# Antibody Fv variants against a Bacteroides DUF4248 domain-containing protein

Target, the DUF4248 domain-containing protein: MEEKFKPKSYSKTELSRKYNPHLCDRSAQRTLMKWIEHNKELSEQLICTGFSKMDRLFTPRQVQLIVSFLGEP

Starting Fv, with VH and VL each numbered sequentially: VH: QVQLVQSGAEMKKPGSSVKVSCKASGGTYRYYRIDWVRQAPGQGLEWMGGIFVEVDLTKYAEKFQGRLTITADRATNTAYMELSSLRFEDTAIYYCARTDFKKPFVRILRYWGQGTLVTVSS VL: DIVMTQSPLSLPVTPGEPASISCRSNQSLFFINGLSMLNWYLQRPGQSPQVLIYFASNRFPGVPDRFSGSGSGTDFTLKISRVEAEDVGVYYCMQTLDFSYTFGPGTKVDIK

Backbone model:
Amino acid sequence: MEEKFKPKSYSKTELSRKYNPHLCDRSAQRTLMKWIEHNKELSEQLICTGFSKMDRLFTPRQVQLIVSFLGEP
Amino acid sequence: QVQLVQSGAEMKKPGSSVKVSCKASGGTYRYYRIDWVRQAPGQGLEWMGGIFVEVDLTKYAEKFQGRLTITADRATNTAYMELSSLRFEDTAIYYCARTDFKKPFVRILRYWGQGTLVTVSS
Amino acid sequence: DIVMTQSPLSLPVTPGEPASISCRSNQSLFFINGLSMLNWYLQRPGQSPQVLIYFASNRFPGVPDRFSGSGSGTDFTLKISRVEAEDVGVYYCMQTLDFSYTFGPGTKVDIK
């Protein structure tokens, strides 16, 4: 049974693990960032929120954008 | 289950606008998209555009850019399309369709409204 | 612009016989997730469309197993192993590679 997803702030690690629970932290993060970067419109929307690749957290709005474009983990 | 109910048929003159509503019942999932797809008489399906309701972001087919506006009202679970500067070739059945993004990358027009006939004639 | 084509555009069938519908894209529909971003829909006469297949080969829940999808990249096929009377209608492929979707022109399946 999948855990019910809640729109809140997540660390990159936490959200990455929800999308790829069978990968190690580094691989899960790399994969999620690859998916985000592949989607030009999602990337542009995230930049508009102030997102930086150096950030360790996604804000609730950034999580809403990611989930809206990629689907719920 | 989600049901989509659209507003009734419209008779319009060239140069006018039409606004079609699409009300959802039974849907509580928040990460969803509403798309508009039309079908001219005897023709195939044509995607027009869609809205990511949670984040209020729209996407339009290039053909309709500038004359199509898609909006959503989360309080009433209703999406709208408005098509302006109507032409005879805009005569079609207009469908709304809903995608719930419950799994990564699954992009399915799962729920469809009953269609709204818009007739453009002099 | 992604252009979708289908063949044949009209497919008369005898009930109980197999049917096969081709869909082609002018661009690869492989997405970064390793899957082909292609759906199949059926529109029965007088009805709204309904989904049959997603990711080129996955049957949507409740779709009879006589429907199967195959192919990847640019070339896709929908097969009906034994056509039934309720399978009459127009079959559309649709690319979902980006959020600017494109339907194929449709294949009308009809009883001859």

Every structure and outcome described here comes from computational prediction, and none has been measured.

## CDR-H2 and the VL loops

The first variant combines VH L57I with VL N58D and T96D. The model says these substitutions weaken the interface. VH Ile57 rests against target Gln45 and Phe69 just as the leucine does, and neither VL position has a steady contact before or after. The contacts do not explain the loss, and the starting design remains the parent sequence.

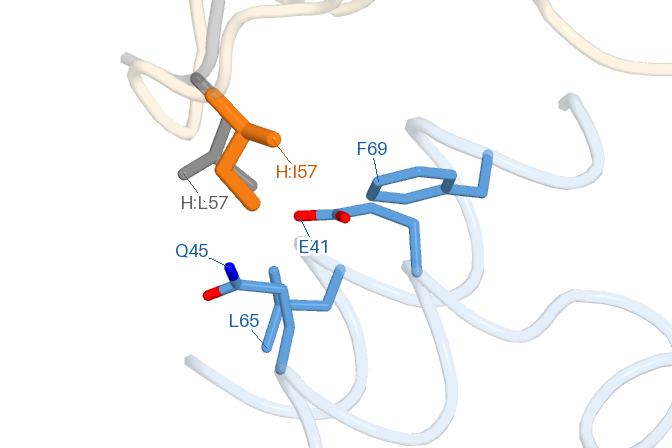
VH L57I near target Glu41, Gln45, Leu65 and Phe69, with the old side chain in gray, the new one in orange and target residues in blue. The close-ups each come from a single predicted structure, whose polar contacts are dashed; only those that persist from model to model count as bonds in the text.

Under VH L57I, F101G and R110E, the interface is predicted to become neither stronger nor weaker. VH Ile57 keeps the leucine's partners, and VH position 110 has no steady contact. VH Gly101 preserves the hydrogen bond to target Glu72, which joins two backbones and needs no side chain. VH Tyr29 lets go of that glutamate while VH Tyr31 settles against target Gln64, Ser68 and Glu72, so gains may offset losses. The parent sequence stays.

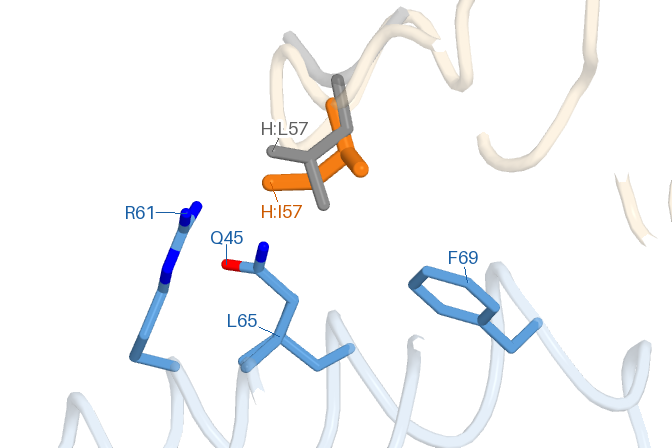
VH L57I with target Gln45, Arg61, Leu65 and Phe69.

The VL F31Y, I32D and F99W variant is a weaker predicted binder than the parent sequence. Each new side chain keeps the old packing and adds a hydrogen bond: VL Tyr31 to the backbone of target Trp35, VL Asp32 to target His38, and VL Trp99 to target Asn39. However, VL Asp98 now lies close to the like charge of target Glu41, and VH Phe52 leaves target Ser68. Repulsion, or the cost of partly burying an aspartate, may outweigh the new bonds.

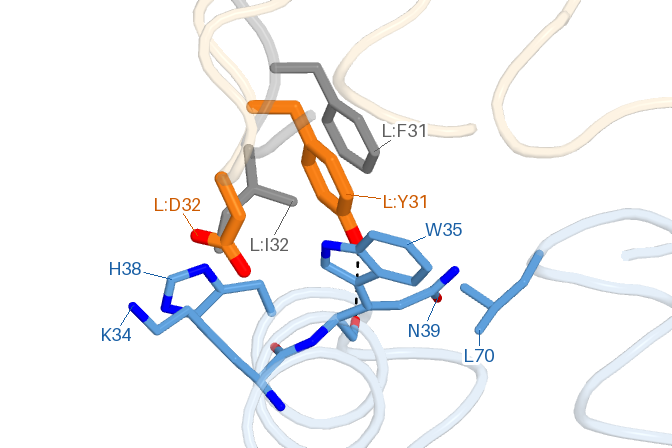
VL I32D and F31Y with target Lys34, Trp35, His38, Asn39 and Leu70.

## CDR-H3 and the neighboring VH loops

Next is the binder carrying VH L57I, P104A and R107F, which underperforms the parent sequence in predicted binding. VH Pro104 fits against target Tyr19, Glu72 and Pro73, whereas alanine holds none of them. VH Ile57 keeps the existing contacts, and VH Phe107 only grazes the target. The pose shifts, breaking the hydrogen bonds from VH Tyr29 to target Glu72 and from VH Glu54 to target Gln64. Losing the proline ring is a plausible cause, although it is not tested alone.

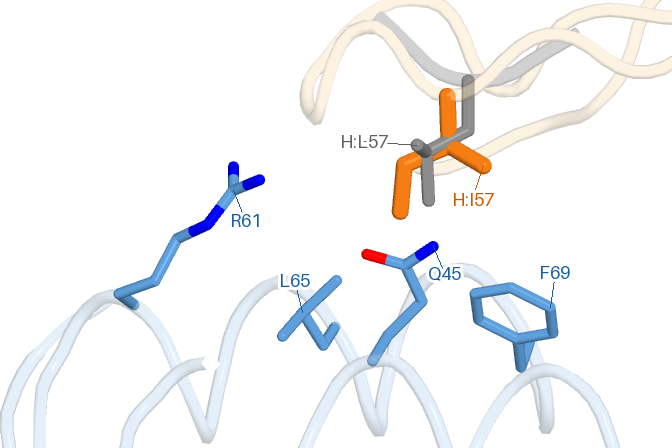
VH L57I beside target Gln45, Arg61, Leu65 and Phe69.

With VH K59R, F101L and F105L, the modelled association seems to deteriorate. VH Arg59 retains the salt bridge to target Glu41, and VH Leu101 picks up target Ser68 as VH Val55 loses it. VH Leu105 still meets target Trp35 and keeps the backbone hydrogen bond to target Leu70, but lacks the phenylalanine's packing against that leucine. A smaller side chain may be unable to span both hydrophobic residues.

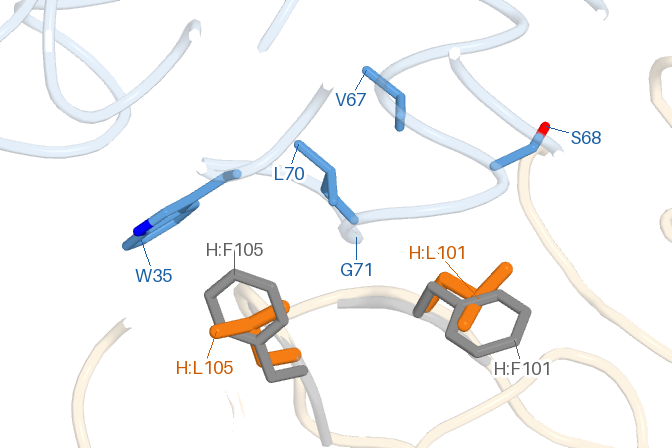
VH F101L and F105L with target Trp35, Val67, Ser68, Leu70 and Gly71.

For VH Y31R, L57V and F105V, the model reports a much weaker interface. VH Arg31 trades the tyrosine's packing against target Phe5 for a hydrogen bond to its backbone, and forms salt bridges with target Glu3 and Glu72. VH Val57 adds contact with target Glu41, while VH Lys59 loses its salt bridge there. VH Val105, like leucine, no longer packs against target Leu70. The new charge pairs apparently cannot make up for these losses.

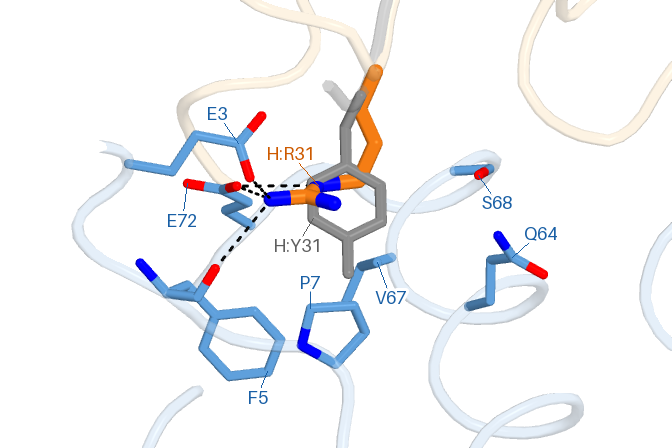
VH Y31R among target Glu3, Phe5, Pro7, Val67 and Glu72.

Under VH Y29R, R30M and V55N, the interface is expected to become much weaker. VH Arg29 forms salt bridges with target Glu2 and Glu72, and VH Met30 stays against target Pro7. VH Val55, however, nestles among target Arg61, Gln64, Leu65 and Ser68, and asparagine replaces all of this with a hydrogen bond to the serine. VH Phe52 also loses target Phe69. This helical surface may favor a compact nonpolar side chain over a polar amide.

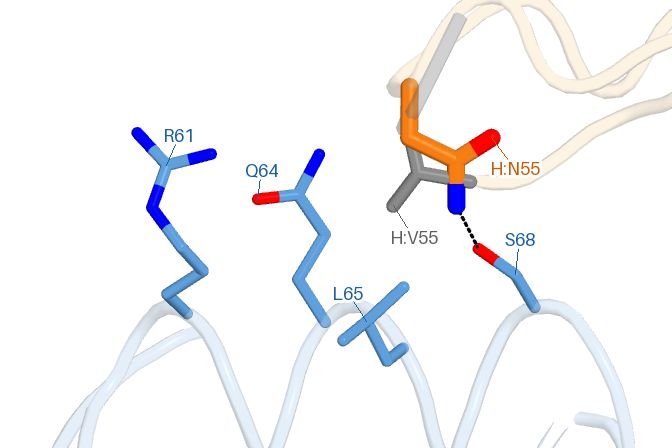
VH V55N with target Arg61, Gln64, Leu65 and Ser68.

## CDR-L1 and the VH contact loops

The VH L57I, VL F31Y and VL F60Y variant is a stronger predicted binder than the parent sequence. VH Ile57 still lies against target Gln45 and Phe69, VL Tyr31 keeps an aromatic ring on target His38, and VL position 60 has no steady contact. The gains appear elsewhere: VH Arg30 forms a salt bridge with target Glu3, and VH Tyr31 hydrogen bonds to the backbone of target Phe5. The effect may be indirect, and no one substitution can be credited. All three enter the parent sequence.

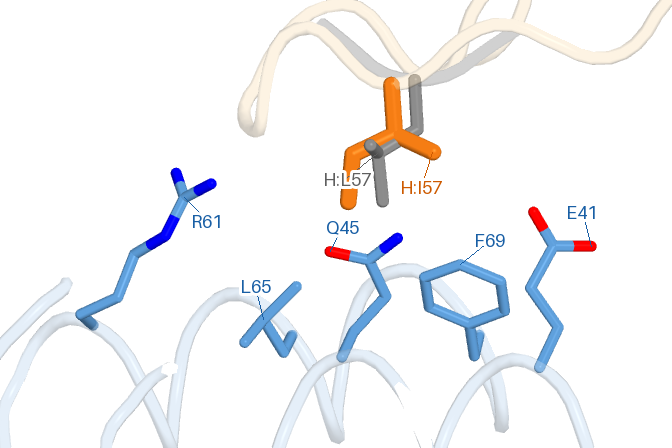
VH L57I with target Glu41, Gln45, Arg61, Leu65 and Phe69.

Next comes the binder carrying VH F101G, VH R110E and VL M37F, which outperforms the new parent sequence in predicted binding. VH Gly101 keeps the backbone bond to target Glu72, and the other two positions have no steady contact. VH Tyr31 again gains target Gln64, Ser68 and Glu72 as VH Tyr29 releases the glutamate. The same VH substitutions were part of a neutral variant earlier, so the difference may lie in VL M37F or the two inherited VL tyrosines. All three new substitutions are carried forward.

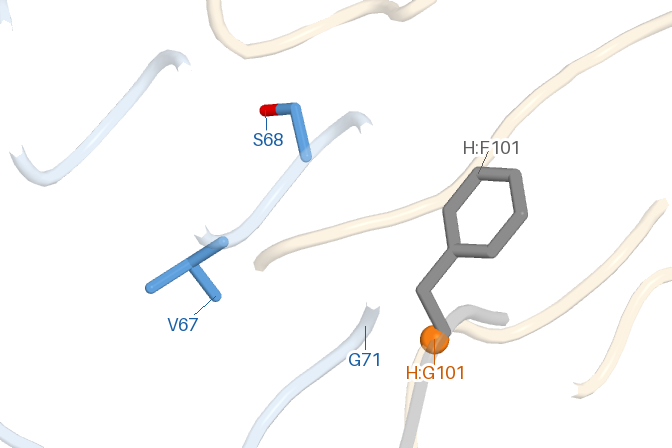
VH F101G with target Val67, Ser68 and Gly71.

With VH R30I, VL Y31L and VL F99A, the computed association seems to deteriorate sharply. VH Ile30 gives up target Pro7. VL Leu31 still touches target His38, but lacks the hydroxyl with which the parent's tyrosine now bonds to the backbone of target Trp35. VL Ala99 keeps target Glu41 but falls short of Phe69. VH Pro104 also loses its packing, which suggests that the interface loosens well beyond the shortened side chains.

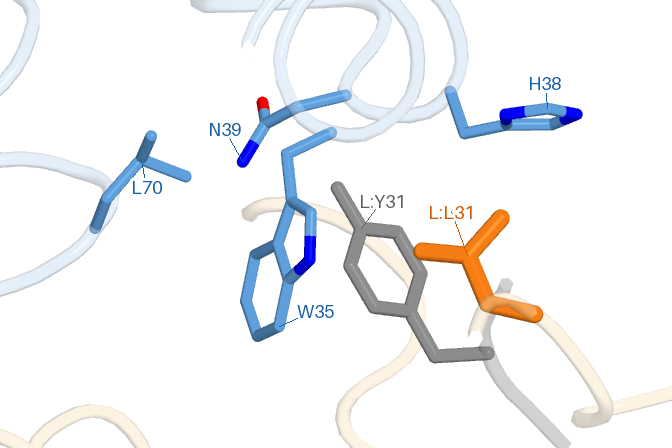
VL Y31L with target Trp35, His38, Asn39 and Leu70.

The model says VH R30T, G101L and R107Y greatly weaken the interface. VH Leu101 adds packing against target Ser68, and VH Tyr107 bonds to the backbone of target Phe69, which the arginine only brushes. VH Thr30 loses target Pro7 and finds no other steady partner. That loss may matter, as may the backbone freedom given up with glycine, but the contacts hardly account for so large a drop.

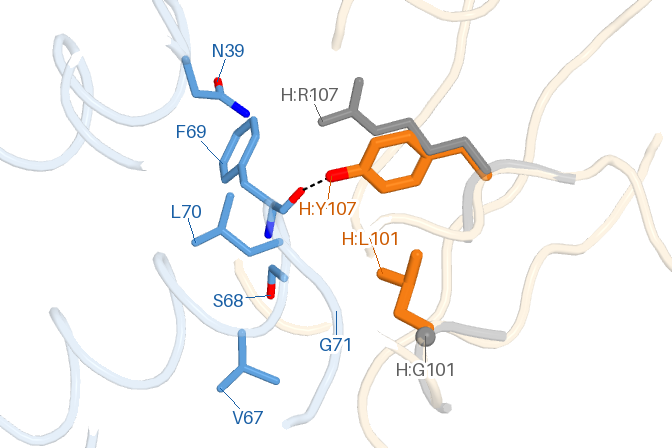
VH G101L and R107Y with target Asn39, Ser68, Phe69 and Leu70.

Under VH I108P, VL F30L and VL N58D, the interface is predicted to become stronger. None of these positions makes steady contact before or after, so the contacts offer no explanation. Proline restricts the backbone and might steady CDR-H3, but that is conjecture. This variant becomes the parent sequence. Both VH L57I and VL N58D have now appeared in improvements, making VL T96D a suspect in the first variant, although the backgrounds differ.

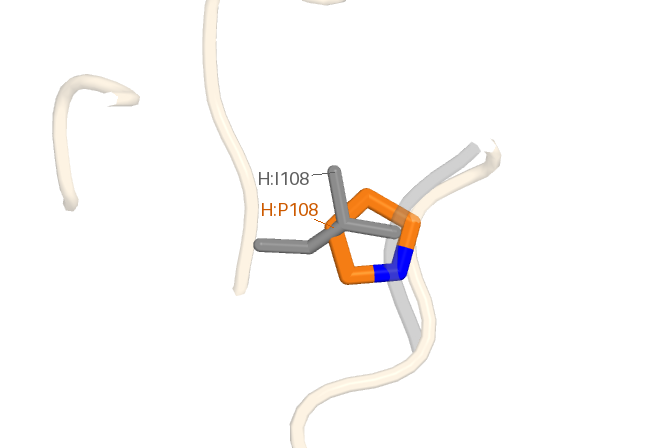
VH I108P, with no target residue near enough to be drawn.

## Loops facing target Phe69 and Glu72

The VH Y29W, VH F52L and VL Y31K variant is a far weaker predicted binder than the parent sequence. In the parent, VH Tyr29 bonds to target Glu72, VH Phe52 covers target Ser68 and Phe69, and VL Tyr31 lies against target Trp35 and His38. The model cannot place the variant on the target reliably, so its contacts are unknown. Changing three aromatic contact residues together may be too disruptive.

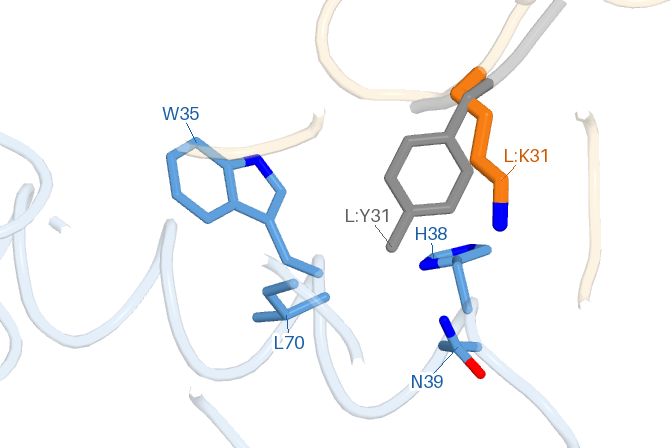
VL Y31K with target Trp35, His38, Asn39 and Leu70.

The binder carrying VH F52L, VH K103R and VL F99P falls far below the parent sequence in predicted binding. VH Leu52 keeps both of the phenylalanine's partners. VH Arg103 engages target Tyr19, Glu72 and Pro73, where the lysine only skims the surface. Meanwhile VH Gly101 loses its bond to target Glu72 and VH Pro104 loses target Tyr19, so the arginine may be displacing its neighbors. VL Pro99, like alanine, misses target Phe69, and the salt bridge from VH Lys59 to target Glu41 disappears.

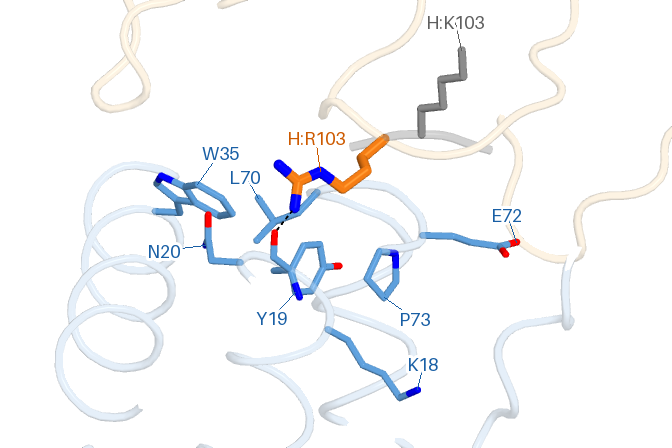
VH K103R among target Lys18, Tyr19, Asn20, Glu72 and Pro73.

With VH Y29H, VH R30M and VL N33H, the modelled association seems to weaken. VH His29 scarcely reaches target Glu72, with which the longer tyrosine both packs and hydrogen bonds. VH Met30 retains target Pro7, and VL position 33 stays at the edge of target Trp35, although VL Tyr31 stops packing against that tryptophan. The lost contacts could contribute, as could removing a positive charge near the target's acidic residues.

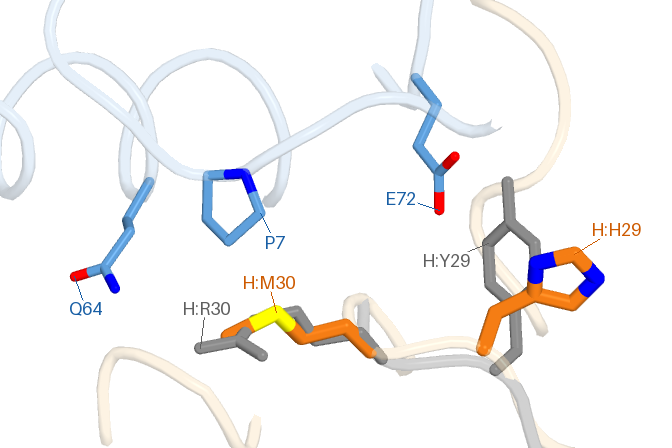
VH R30M and Y29H with target Pro7, Gln64 and Glu72.

The model says VH I57V, K102N and P104S weaken the interface. VH Val57 touches target Gln45 and Phe69, whereas the parent's isoleucine now touches target Gln45 and Leu65. VH position 102 remains marginal. VH Ser104 keeps target Tyr19 and hydrogen bonds to the backbone of target Glu72, but gives up the proline's packing against that residue and target Pro73. VH Arg30 also leaves target Pro7. Together with the alanine variant, this suggests that the proline's shape is hard to replace.

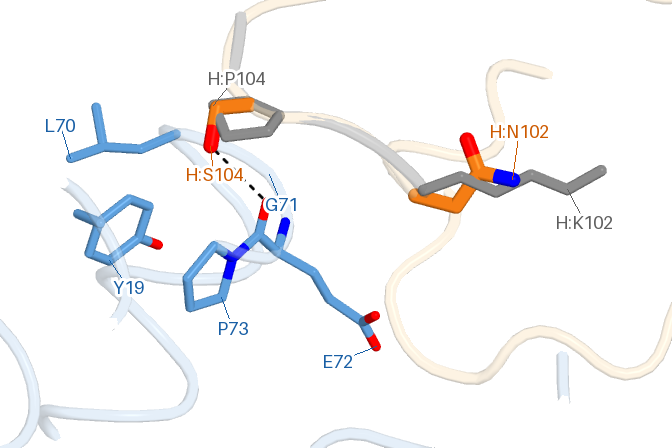
VH P104S and K102N with target Tyr19, Leu70, Gly71, Glu72 and Pro73.

## The whole interface

The best design carries VH L57I, F101G, I108P and R110E with VL F30L, F31Y, M37F, N58D and F60Y. Its predicted binding is far better than that of the starting Fv, and its interface is modelled with confidence.

Final sequence: VH: QVQLVQSGAEMKKPGSSVKVSCKASGGTYRYYRIDWVRQAPGQGLEWMGGIFVEVDITKYAEKFQGRLTITADRATNTAYMELSSLRFEDTAIYYCARTDGKKPFVRPLEYWGQGTLVTVSS VL: DIVMTQSPLSLPVTPGEPASISCRSNQSLLYINGLSFLNWYLQRPGQSPQVLIYFASDRYPGVPDRFSGSGSGTDFTLKISRVEAEDVGVYYCMQTLDFSYTFGPGTKVDIK

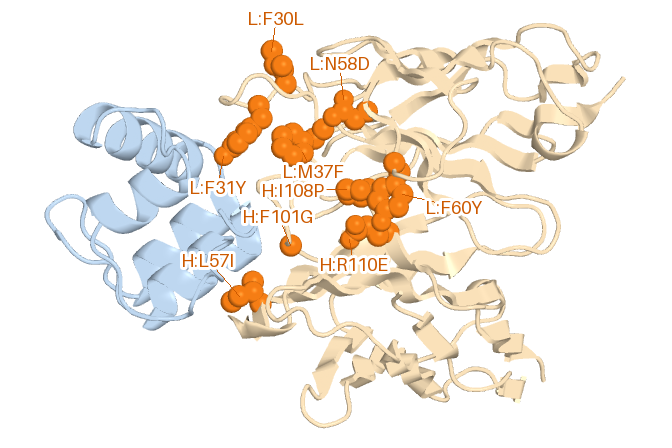
The final complex, with the target in pale blue, the binder in pale orange and the side chains that differ from the start as orange spheres.

Against the target's helices, the predictions favor aromatic and branched nonpolar side chains. VH Phe52 and VL Phe99 share target Phe69, while VH Val55 and Ile57 meet around target Leu65. VH Phe105 spans target Trp35 and Leu70, and VL Tyr31 and Ile32 cover target Trp35 and His38. Polar support comes from VH Glu54 at target Gln64 and VH Lys59 at target Glu41.

Against the target's loops, they favor VH Pro104 on target Tyr19, Glu72 and Pro73, VH Tyr29 reaching target Glu72, and the long VH Arg30 on target Pro7, with VH Tyr31 nearby on target Val67. Glycine suffices at VH position 101, where the backbone makes the bond.

The predictions disfavor variants that shrink VH Phe105 or VL Phe99, remove the ring from VL Tyr31 or VH Pro104, or make VH Val55 polar. Added hydrogen bonds and salt bridges repeatedly fail to rescue variants that lose packing, whereas every improvement keeps the main nonpolar contacts and includes changes at positions with no steady target contact. Because the substitutions always come in groups, each single-position preference remains an inference.